# Mutations at a nanobody interface with a glyoxalase-like domain-containing protein

Target, a glyoxalase-like domain-containing protein: MHRSRVSTVLIDVPREQASRSAQFWAGALGVRADSPPGEPQYVTLHGALPGLVTAVQALEEGEARYHLDIETDDVDAEVERLVGLGAVEESSWQGCRTLRVPGGQLVCVIPLHSDPDEFAARATSWP

Starting binder, a 113-residue nanobody (VHH): QVQLQESGGGLVQAGGSLRLSCAASGNIPSYYRMGWYRQAPGKEREFVAAIYYDGSTNYADSVKGRFTISRDNAKNTVYLQMNSLKPEDTAVYYCASRFGEYWGQGTQVTVSS

Here is the predicted structure of the unmutated complex.
């Protein structure tokens, strides 16, 4: 038994477009935007989607896209569950597991990072 | 509400060492990333070090080779070992979650020349 929820929306853009994209989205959504100290590849769009972290991510390679993070209290179990539904694991980085799902999109499975009450209120339990 | 409490600050001479601790009250959901930050008087808060769920770490260039971040999950505590301290390291040091959802109250580190 484990739990998971969508926690984060990433707006992925080529590195050379990241500054312009972040300015566009901050203006379009009317939100404050800044980078976490020490992580300039991310620009957080504060409060853009209620209950979710929303950020622009500068890509070193690849085309502009969106992806979601799935937050879970058991990374291995959630990856196994998604693979059973047809996802293919492609990589991992800093404890995040990146999967490609049917349709070609990316999902990152990540450990807990939300307020415990928010996670408990929004997460789905899996057998 | 989850709270973070820093400790271990103090006055030390240049070349000395300190170990800072960040203890969490209650269960912290920030296993993904915890970090140390610092703010000197009249300056903006800056990143010092981070530790991720898989144990990987990231450091600001100004502290690489001198500071080491670690954690003890059984004690729900994150540490910053600061060696070869310089007067430039004088600041209030904070622990915090990745996006600033939880901040500690800070601990003063003063390095005298």
């Amino acid at each position: 038994m484990h739990r998971s929820r969508v926690s984060t929306v990433l707006i992925d853009v080529p590195r050379e477009q990241a500054s312009r994209s972040a300015q566009f989205w901050a203006g379009a959504l009317g939100v404050r935007a800044d980078s976490p100290p020490g992580e300039p590849q991310y620009v957080t769009l504060h409060g853009a989607l209620p209950g979710l972290v929303t950020a622009v991510q500068a890509l070193e390679e690849g085309e502009a896209r969106y992806h979601l993070d799935i937050e879970t209290d058991d990374v291995d179990a959630e990856v196994e569950r998604l693979v059973g539904l047809g996802a293919v694991e492609e990589s991992s980085w800093q404890g995040c597991r990146t999967l490609r799902v049917p349709g070609g999109q990316l999902v990152c499975v990540i450990p807990l990072h939300s307020d415990p009450d928010e996670f408990a209120a929004r997460a789905t339990s899996w057998p | 509400q989850v709270q973070l409490q820093e400790s271990g600050g103090g006055l030390v001479q240049a070349g000395g060492s300190l170990r800072l601790s960040c203890a969490a009250s209650g269960n912290i959901p920030s296993y993904y990333r915890m970090g140390w930050y610092r703010q000197a008087p009249g300056k903006e808060r800056e990143f010092v070090a981070a530790i991720y769920y898989d144990g990987s770490t990231n450091y600001a260039d100004s502290v690489k080779g001198r500071f080491t971040i670690s954690r003890d999950n059984a004690k729900n505590t994150v540490y910053l070992q600061m060696n070869s301290l310089k007067p430039e390291d004088t600041a209030v040091y904070y622990c915090a979650s990745r996006f600033g959802e939880y901040w500690g109250q800070g601990t003063q580190v003063t390095v005298s020349s």

The site on the target combined strand residues, including Val53, Cys96 and Pro111, with loops at Pro36–Glu39, Gln94–Gly95 and Leu112–Asp115. In the starting model, the binder's CDR1 and CDR2 loops covered the region around Gln94 and Pro111, CDR3 reached Pro36, Val53 and Asp115, and the framework rested against Pro37 and Gly38. Binder Arg33 and Arg98 formed salt bridges with target Glu39. Residues are numbered sequentially along each chain, not by an antibody convention.

All structures and effects on binding were computed, and none was measured experimentally. Each mutant was built from and compared with the current lead, the best design up to that point.

## Y52Q

With Y52Q, the binder's predicted affinity fell sharply. Tyr52, in CDR2, had lain against target Gln94 and hydrogen-bonded to target Glu39. Glutamine can also form hydrogen bonds but lacks the broad ring, so lost packing was a plausible cause. The mutant could not be placed reliably on the target, and the starting design remained the current lead.

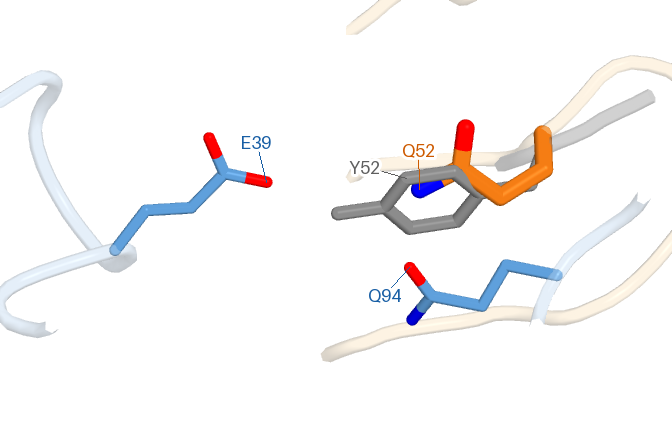
Y52Q laid onto the earlier pose, with the old side chain in gray, the new one in orange and target Glu39 and Gln94 in blue. In every panel, a dashed line is a polar contact in that particular model; the text goes by what most predictions agree on, which may be fewer bonds.

## E101R

There was reason to expect that E101R made binding much stronger. In CDR3, Glu101 had only grazed target His113, whereas Arg101 lay against target Val53 and formed a salt bridge with Glu118. Reversing the charge near that acidic residue probably outweighed any repulsion from target Arg5 nearby.

Hydrogen bonds also appeared from binder Arg33 and Tyr37 to the backbone of target Gly38 and Pro37, respectively, and from the backbone of binder Phe99 to target Glu39. This mutant became the current lead.

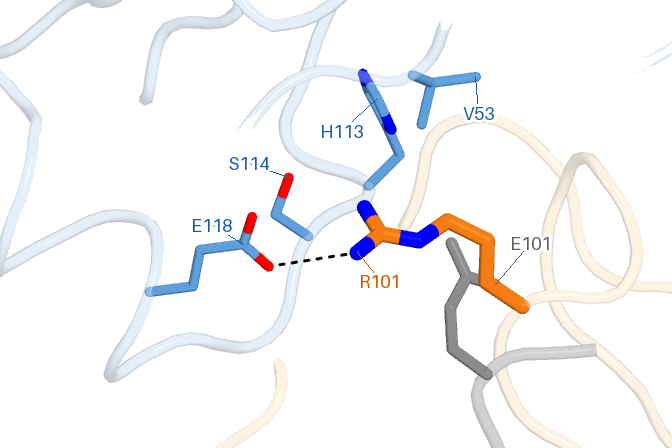
E101R with target Val53, His113, Ser114 and Glu118.

## Y32R, Y52S and F99L

Once Y32R, Y52S and F99L were made, the binder was predicted to grip the target far more loosely than the current lead. Binder Tyr32 in CDR1 had covered target Gly95, Cys96 and Pro111, Tyr52 had met target Gln94, and Phe99 in CDR3 had nestled against target Thr8, Tyr42 and Val53. No dependable binding geometry emerged. Removing three aromatic rings probably cost packing, although their separate effects were unresolved, and the mutations were dropped.

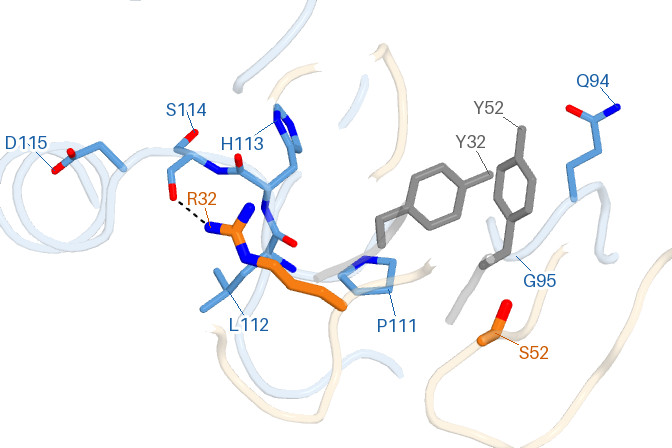
Y32R and Y52S with target Gln94, Gly95 and Pro111–Asp115.

## P29L, Y31F and Y53S

Under P29L, Y31F and Y53S, the modelled interface became stronger. In CDR1, Leu29 gave up the proline's contact with target Leu112. Phe31 rested on target His113 and Ser114, whereas the tyrosine had touched Leu112 and His113 and hydrogen-bonded to the Ser114 backbone. In CDR2, the smaller Ser53 still reached target Pro111.

Binder Tyr32 also gained a hydrogen bond to the backbone of target Gln94, suggesting that the loops had settled into a better fit. No single mutation could be credited, and all three joined E101R in the current lead.

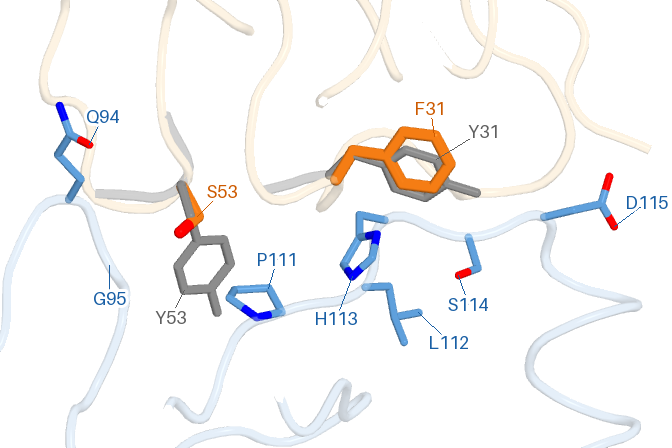
Y31F and Y53S with target Gln94, Gly95 and Pro111–Asp115.

## F31Y, R33W and D54R

In our computational screen, F31Y, R33W and D54R together were predicted to weaken binding greatly. Binder Arg33 in CDR1 had paired with target Glu39, and Asp54 in CDR2 had hydrogen-bonded to the backbone of target Gln94 and Gly95. Tryptophan cannot replace that salt bridge, and arginine is a poor substitute for a short hydrogen-bond acceptor. Either loss may have mattered, as may the hydroxyl restored at binder position 31, but the modelled complex was too uncertain to interpret. The set was discarded.

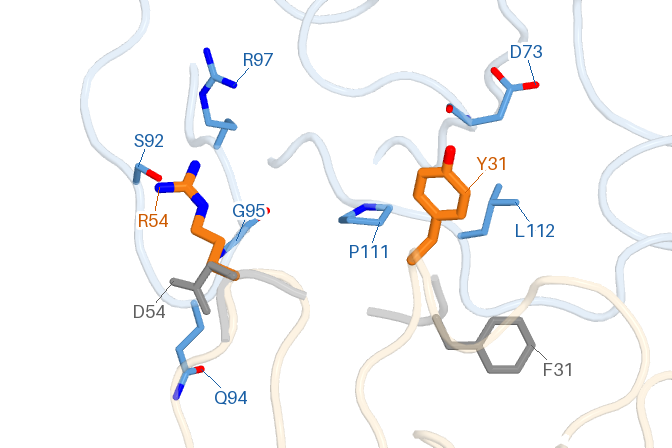
D54R and F31Y laid onto the earlier pose, with target residues including Gln94, Gly95, Arg97, Pro111 and Leu112.

## Y32H

The Y32H mutant showed a large loss of predicted affinity. Binder His32 kept the tyrosine's hydrogen bonds to the backbone of target Gln94 and Leu112 and still touched Gly95 and Pro111, but it no longer reached Cys96 or Ile110. Binder Phe31 also lost contact with target Ser114. Since the hydrogen bonds at position 32 survived, the larger ring's coverage of nonpolar strand residues appeared to be important. Tyr32 was retained.

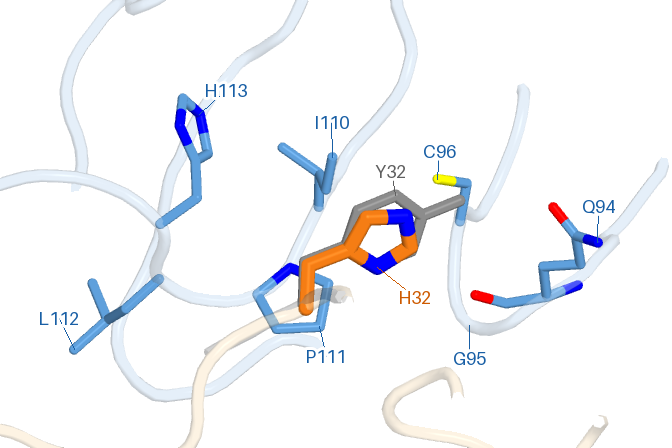
Y32H with target Gln94–Cys96 and Ile110–His113.

## G26I

Where G26I was made, predicted affinity dropped steeply. Gly26 in CDR1 had made no persistent contact, and Ile26 reached target Pro116. However, binder Phe31 left target Ser114, and binder Arg33 and Tyr37 lost their hydrogen bonds to the backbone of target Gly38 and Pro37. Glycine permits backbone shapes that isoleucine disfavors, so the new contact may have come at the expense of the overall fit. Gly26 was kept.

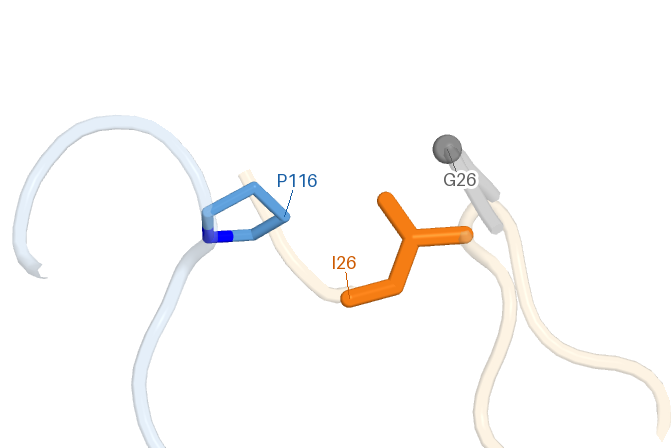
G26I with target Pro116.

## Y52D

The calculations gave reason to expect much weaker binding with Y52D. In the current lead, binder Tyr52 leaned on target Gln94 without its original hydrogen bond to Glu39. The short, charged aspartate yielded no credible bound arrangement and was rejected. As with glutamine, the result suggested a need for the ring's packing surface.

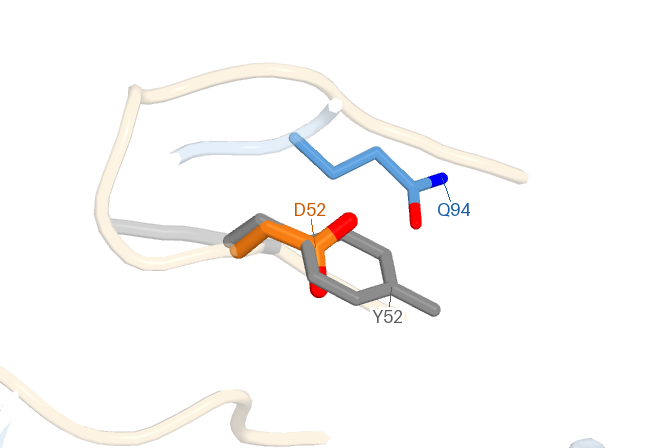
Y52D laid onto the earlier pose, with target Gln94.

## F31Y, R98Q and Y102M

With F31Y, R98Q and Y102M in place, the binder was expected to hold the target far less tightly than the current lead. By this stage, Arg98 in CDR3 formed a salt bridge with target Asp69 and a hydrogen bond with Tyr42. Binder Tyr102 lay along target Ser114 and Asp115, bonding to the latter's backbone, while binder Phe31 met His113 and Ser114. Losing the charge at 98 or the ring at 102 could have been costly, but the mutant's placement was uncertain and no cause was isolated. None of the three was adopted.

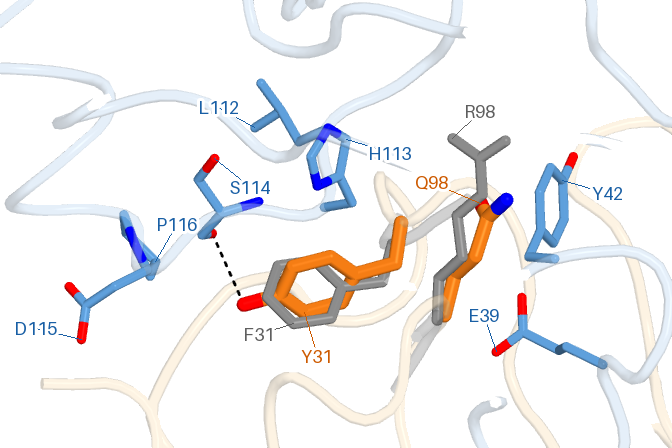
F31Y and R98Q with target Glu39, Tyr42 and Leu112–Pro116.

## F31Y, S53Y and R101E

Under F31Y, S53Y and R101E, the computed interface became much weaker. These reversions left only P29L from the earlier changes. Binder Tyr31 recovered its former contacts and Tyr53 still met target Pro111, but Glu101 engaged neither target Val53 nor Glu118. Binder Tyr32 also lost its hydrogen bond to the backbone of target Gln94. Given the earlier result for E101R alone, losing the arginine probably explained part of the decline. The current lead was unchanged.

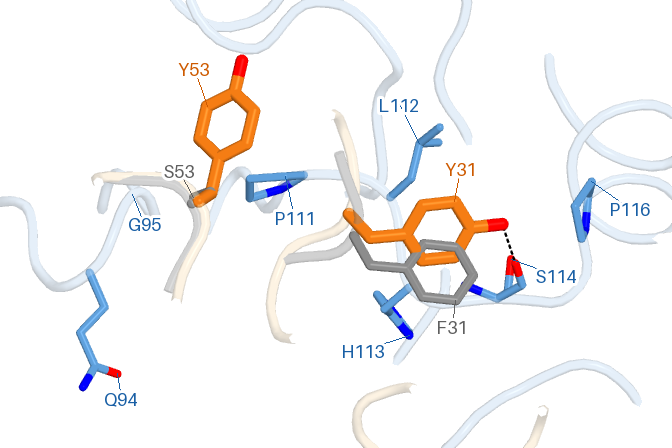
F31Y and S53Y with target Gln94, Gly95, Pro111–Ser114 and Pro116.

## F99L

The screen predicted that F99L would weaken binding substantially. Binder Leu99 kept the contact with target Tyr42 and the backbone hydrogen bond to Glu39, but it lay against Pro36 and Glu39 in place of Thr8 and Val53. Neighboring binder Arg98 lost its hydrogen bond to target Tyr42. Hydrophobicity alone seemed insufficient, with the longer, flat phenyl ring better able to reach the strand surface. Phe99 stayed.

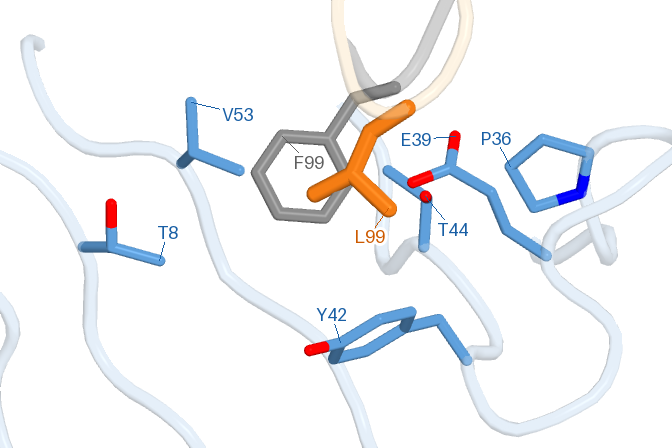
F99L with target Thr8, Pro36, Glu39, Tyr42, Thr44 and Val53.

## D54N, F99Y and Y102W

The mutant carrying D54N, F99Y and Y102W showed a large predicted loss of affinity. The binder shifted on the target, and Asn54 merely brushed target Gly95, without the aspartate's hydrogen bonds. Binder Tyr99 kept target Val53 but exchanged Thr8 and Tyr42 for His113, and binder Trp102 met Pro116 in place of Ser114 and Asp115. New contacts, including one between binder Phe31 and target Asp73, apparently did not compensate. Although each mutation was chemically conservative, together they rearranged the interface, and they were set aside.

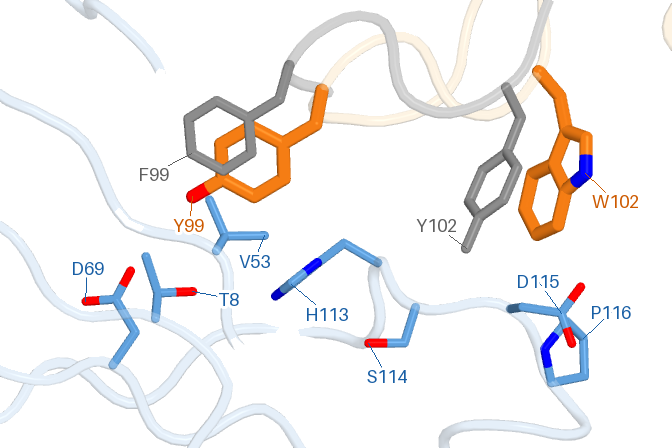
F99Y and Y102W with target Thr8, Val53, Asp69 and His113–Pro116.

## G100T

Where G100T was made, predicted affinity climbed. Gly100 in CDR3 had only skimmed target Pro36 and Glu39, whereas Thr100 sat against Pro37. Binder Arg98 gained contact with target His113, although binder Phe31 lost contact with Ser114. The compact side chain probably filled available space beside the target loop, and may also have steadied CDR3. G100T was carried forward into the current lead.

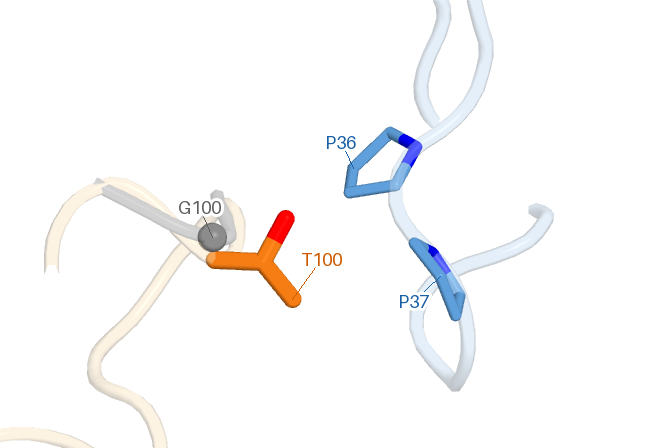
G100T with target Pro36 and Pro37.

## Y52N

There was reason to expect that Y52N made binding much weaker. It removed the binder ring that lay against target Gln94, and no trustworthy complex was obtained. Because neutral asparagine fared poorly too, negative charge alone was unlikely to explain the earlier aspartate result. Tyr52 was retained.

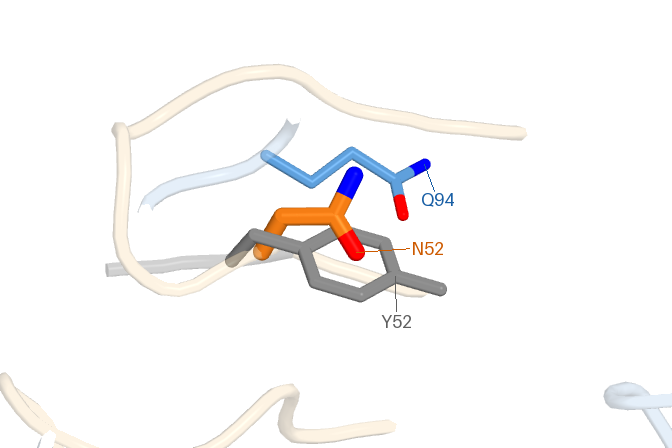
Y52N laid onto the earlier pose, with target Gln94.

## S30W, S53K and R101Y

Once S30W, S53K and R101Y were made, the binder's predicted grip was far looser than that of the current lead. Binder Ser30 had lightly touched target Leu112, and Ser53 had only glancing contact with target Gln94, Gly95 and Pro111. Larger residues might have crowded these positions, while R101Y removed the charge that paired with target Glu118. Without a reliable model or separate mutants, these explanations could not be distinguished. The combination was dropped.

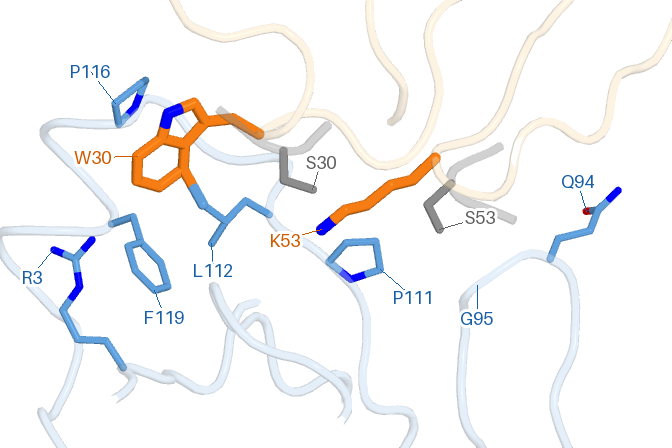
S30W and S53K with target residues including Gln94, Gly95, Pro111 and Leu112.

## F99I

In the screen, F99I was predicted to weaken binding severely. Binder Phe99 had spanned target Thr8, Tyr42 and Val53, and the isoleucine mutant had no well-defined position on the target. Together with the leucine result, this suggested that branched aliphatic side chains could not reproduce the ring's fit. Phe99 was again kept.

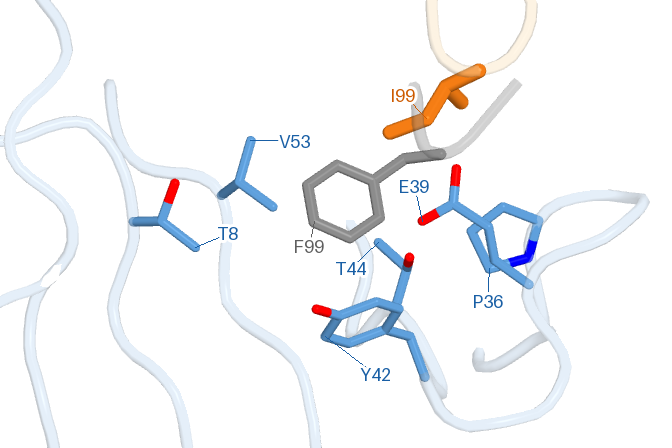
F99I with target Thr8, Pro36, Glu39, Tyr42, Thr44 and Val53.

## Y52D

Under Y52D, now made in the lead carrying Thr100, the interface was predicted to become much weaker. The binder again lost the ring that met target Gln94 and could not be positioned with confidence. The change in CDR3 had apparently not relieved the dependence on Tyr52, and the mutation was not kept.

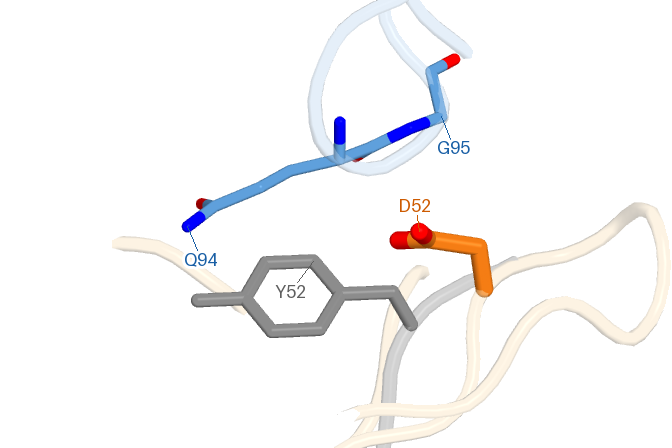
Y52D with target Gln94 and Gly95.

## Y52Q, S53I and Y102H

The mutant combining Y52Q, S53I and Y102H gave a large drop in predicted affinity. Binder Tyr102 had rested on target Ser114 and Asp115 and hydrogen-bonded to the Asp115 backbone and, by now, to Glu118. Histidine may have been too short to do the same, and Ile53 added bulk near target Pro111. However, Y52Q alone had been very unfavorable in the starting design, and no convincing complex emerged to implicate the other two. The current lead stood.

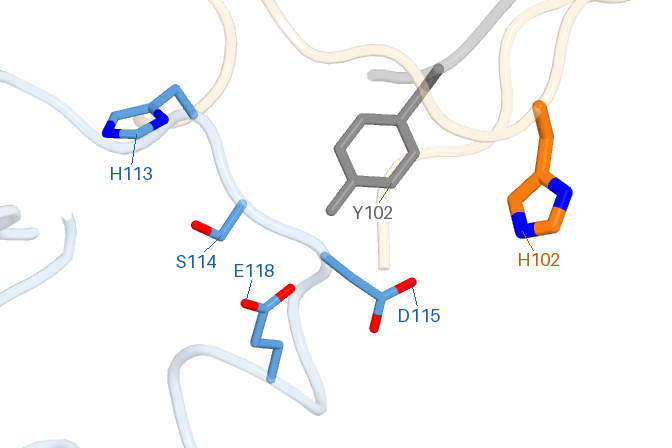
Y102H laid onto the earlier pose, with target His113, Ser114, Asp115 and Glu118.

## The final design and the target's preferences

The best design carried P29L, Y31F, Y53S, G100T and E101R. It was predicted to bind far more strongly than the starting nanobody, and its interface was modelled with confidence.

Final sequence: QVQLQESGGGLVQAGGSLRLSCAASGNILSFYRMGWYRQAPGKEREFVAAIYSDGSTNYADSVKGRFTISRDNAKNTVYLQMNSLKPEDTAVYYCASRFTRYWGQGTQVTVSS

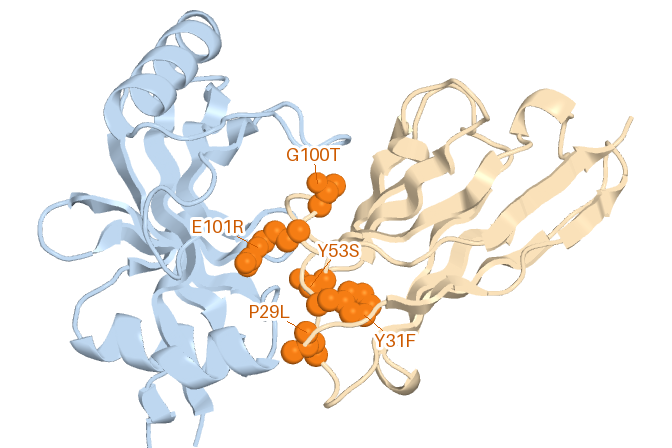
The final complex, with the target in pale blue, the binder in pale orange and side chains that differ from the start as orange spheres.

The predictions favored a binder built around aromatic side chains: Tyr32 across target Gly95, Cys96, Ile110 and Pro111, Tyr52 against target Gln94, and Phe99 on target Thr8, Tyr42 and Val53. Single mutations supported each of these. They also supported arginine at binder position 101, within reach of target Glu118, and a compact threonine at 100 beside target Pro37.

Other preferences were less certain because they rested on combined mutations. The models favored positive charges at binder positions 33 and 98, opposite target Glu39 and Asp69, an aspartate at 54 for the target's Gln94–Gly95 backbone, and a tyrosine at 102 along target Ser114 and Asp115. Binder Leu29, Phe31 and Ser53 were favored as a group.

The predictions argued against smaller polar residues at binder positions 32 and 52, branched aliphatic residues at 99, glutamate at 101 and isoleucine in place of Gly26. Overall, they favored adding contacts where the aromatic packing and the hydrogen bonds to the target's loop backbones could be preserved.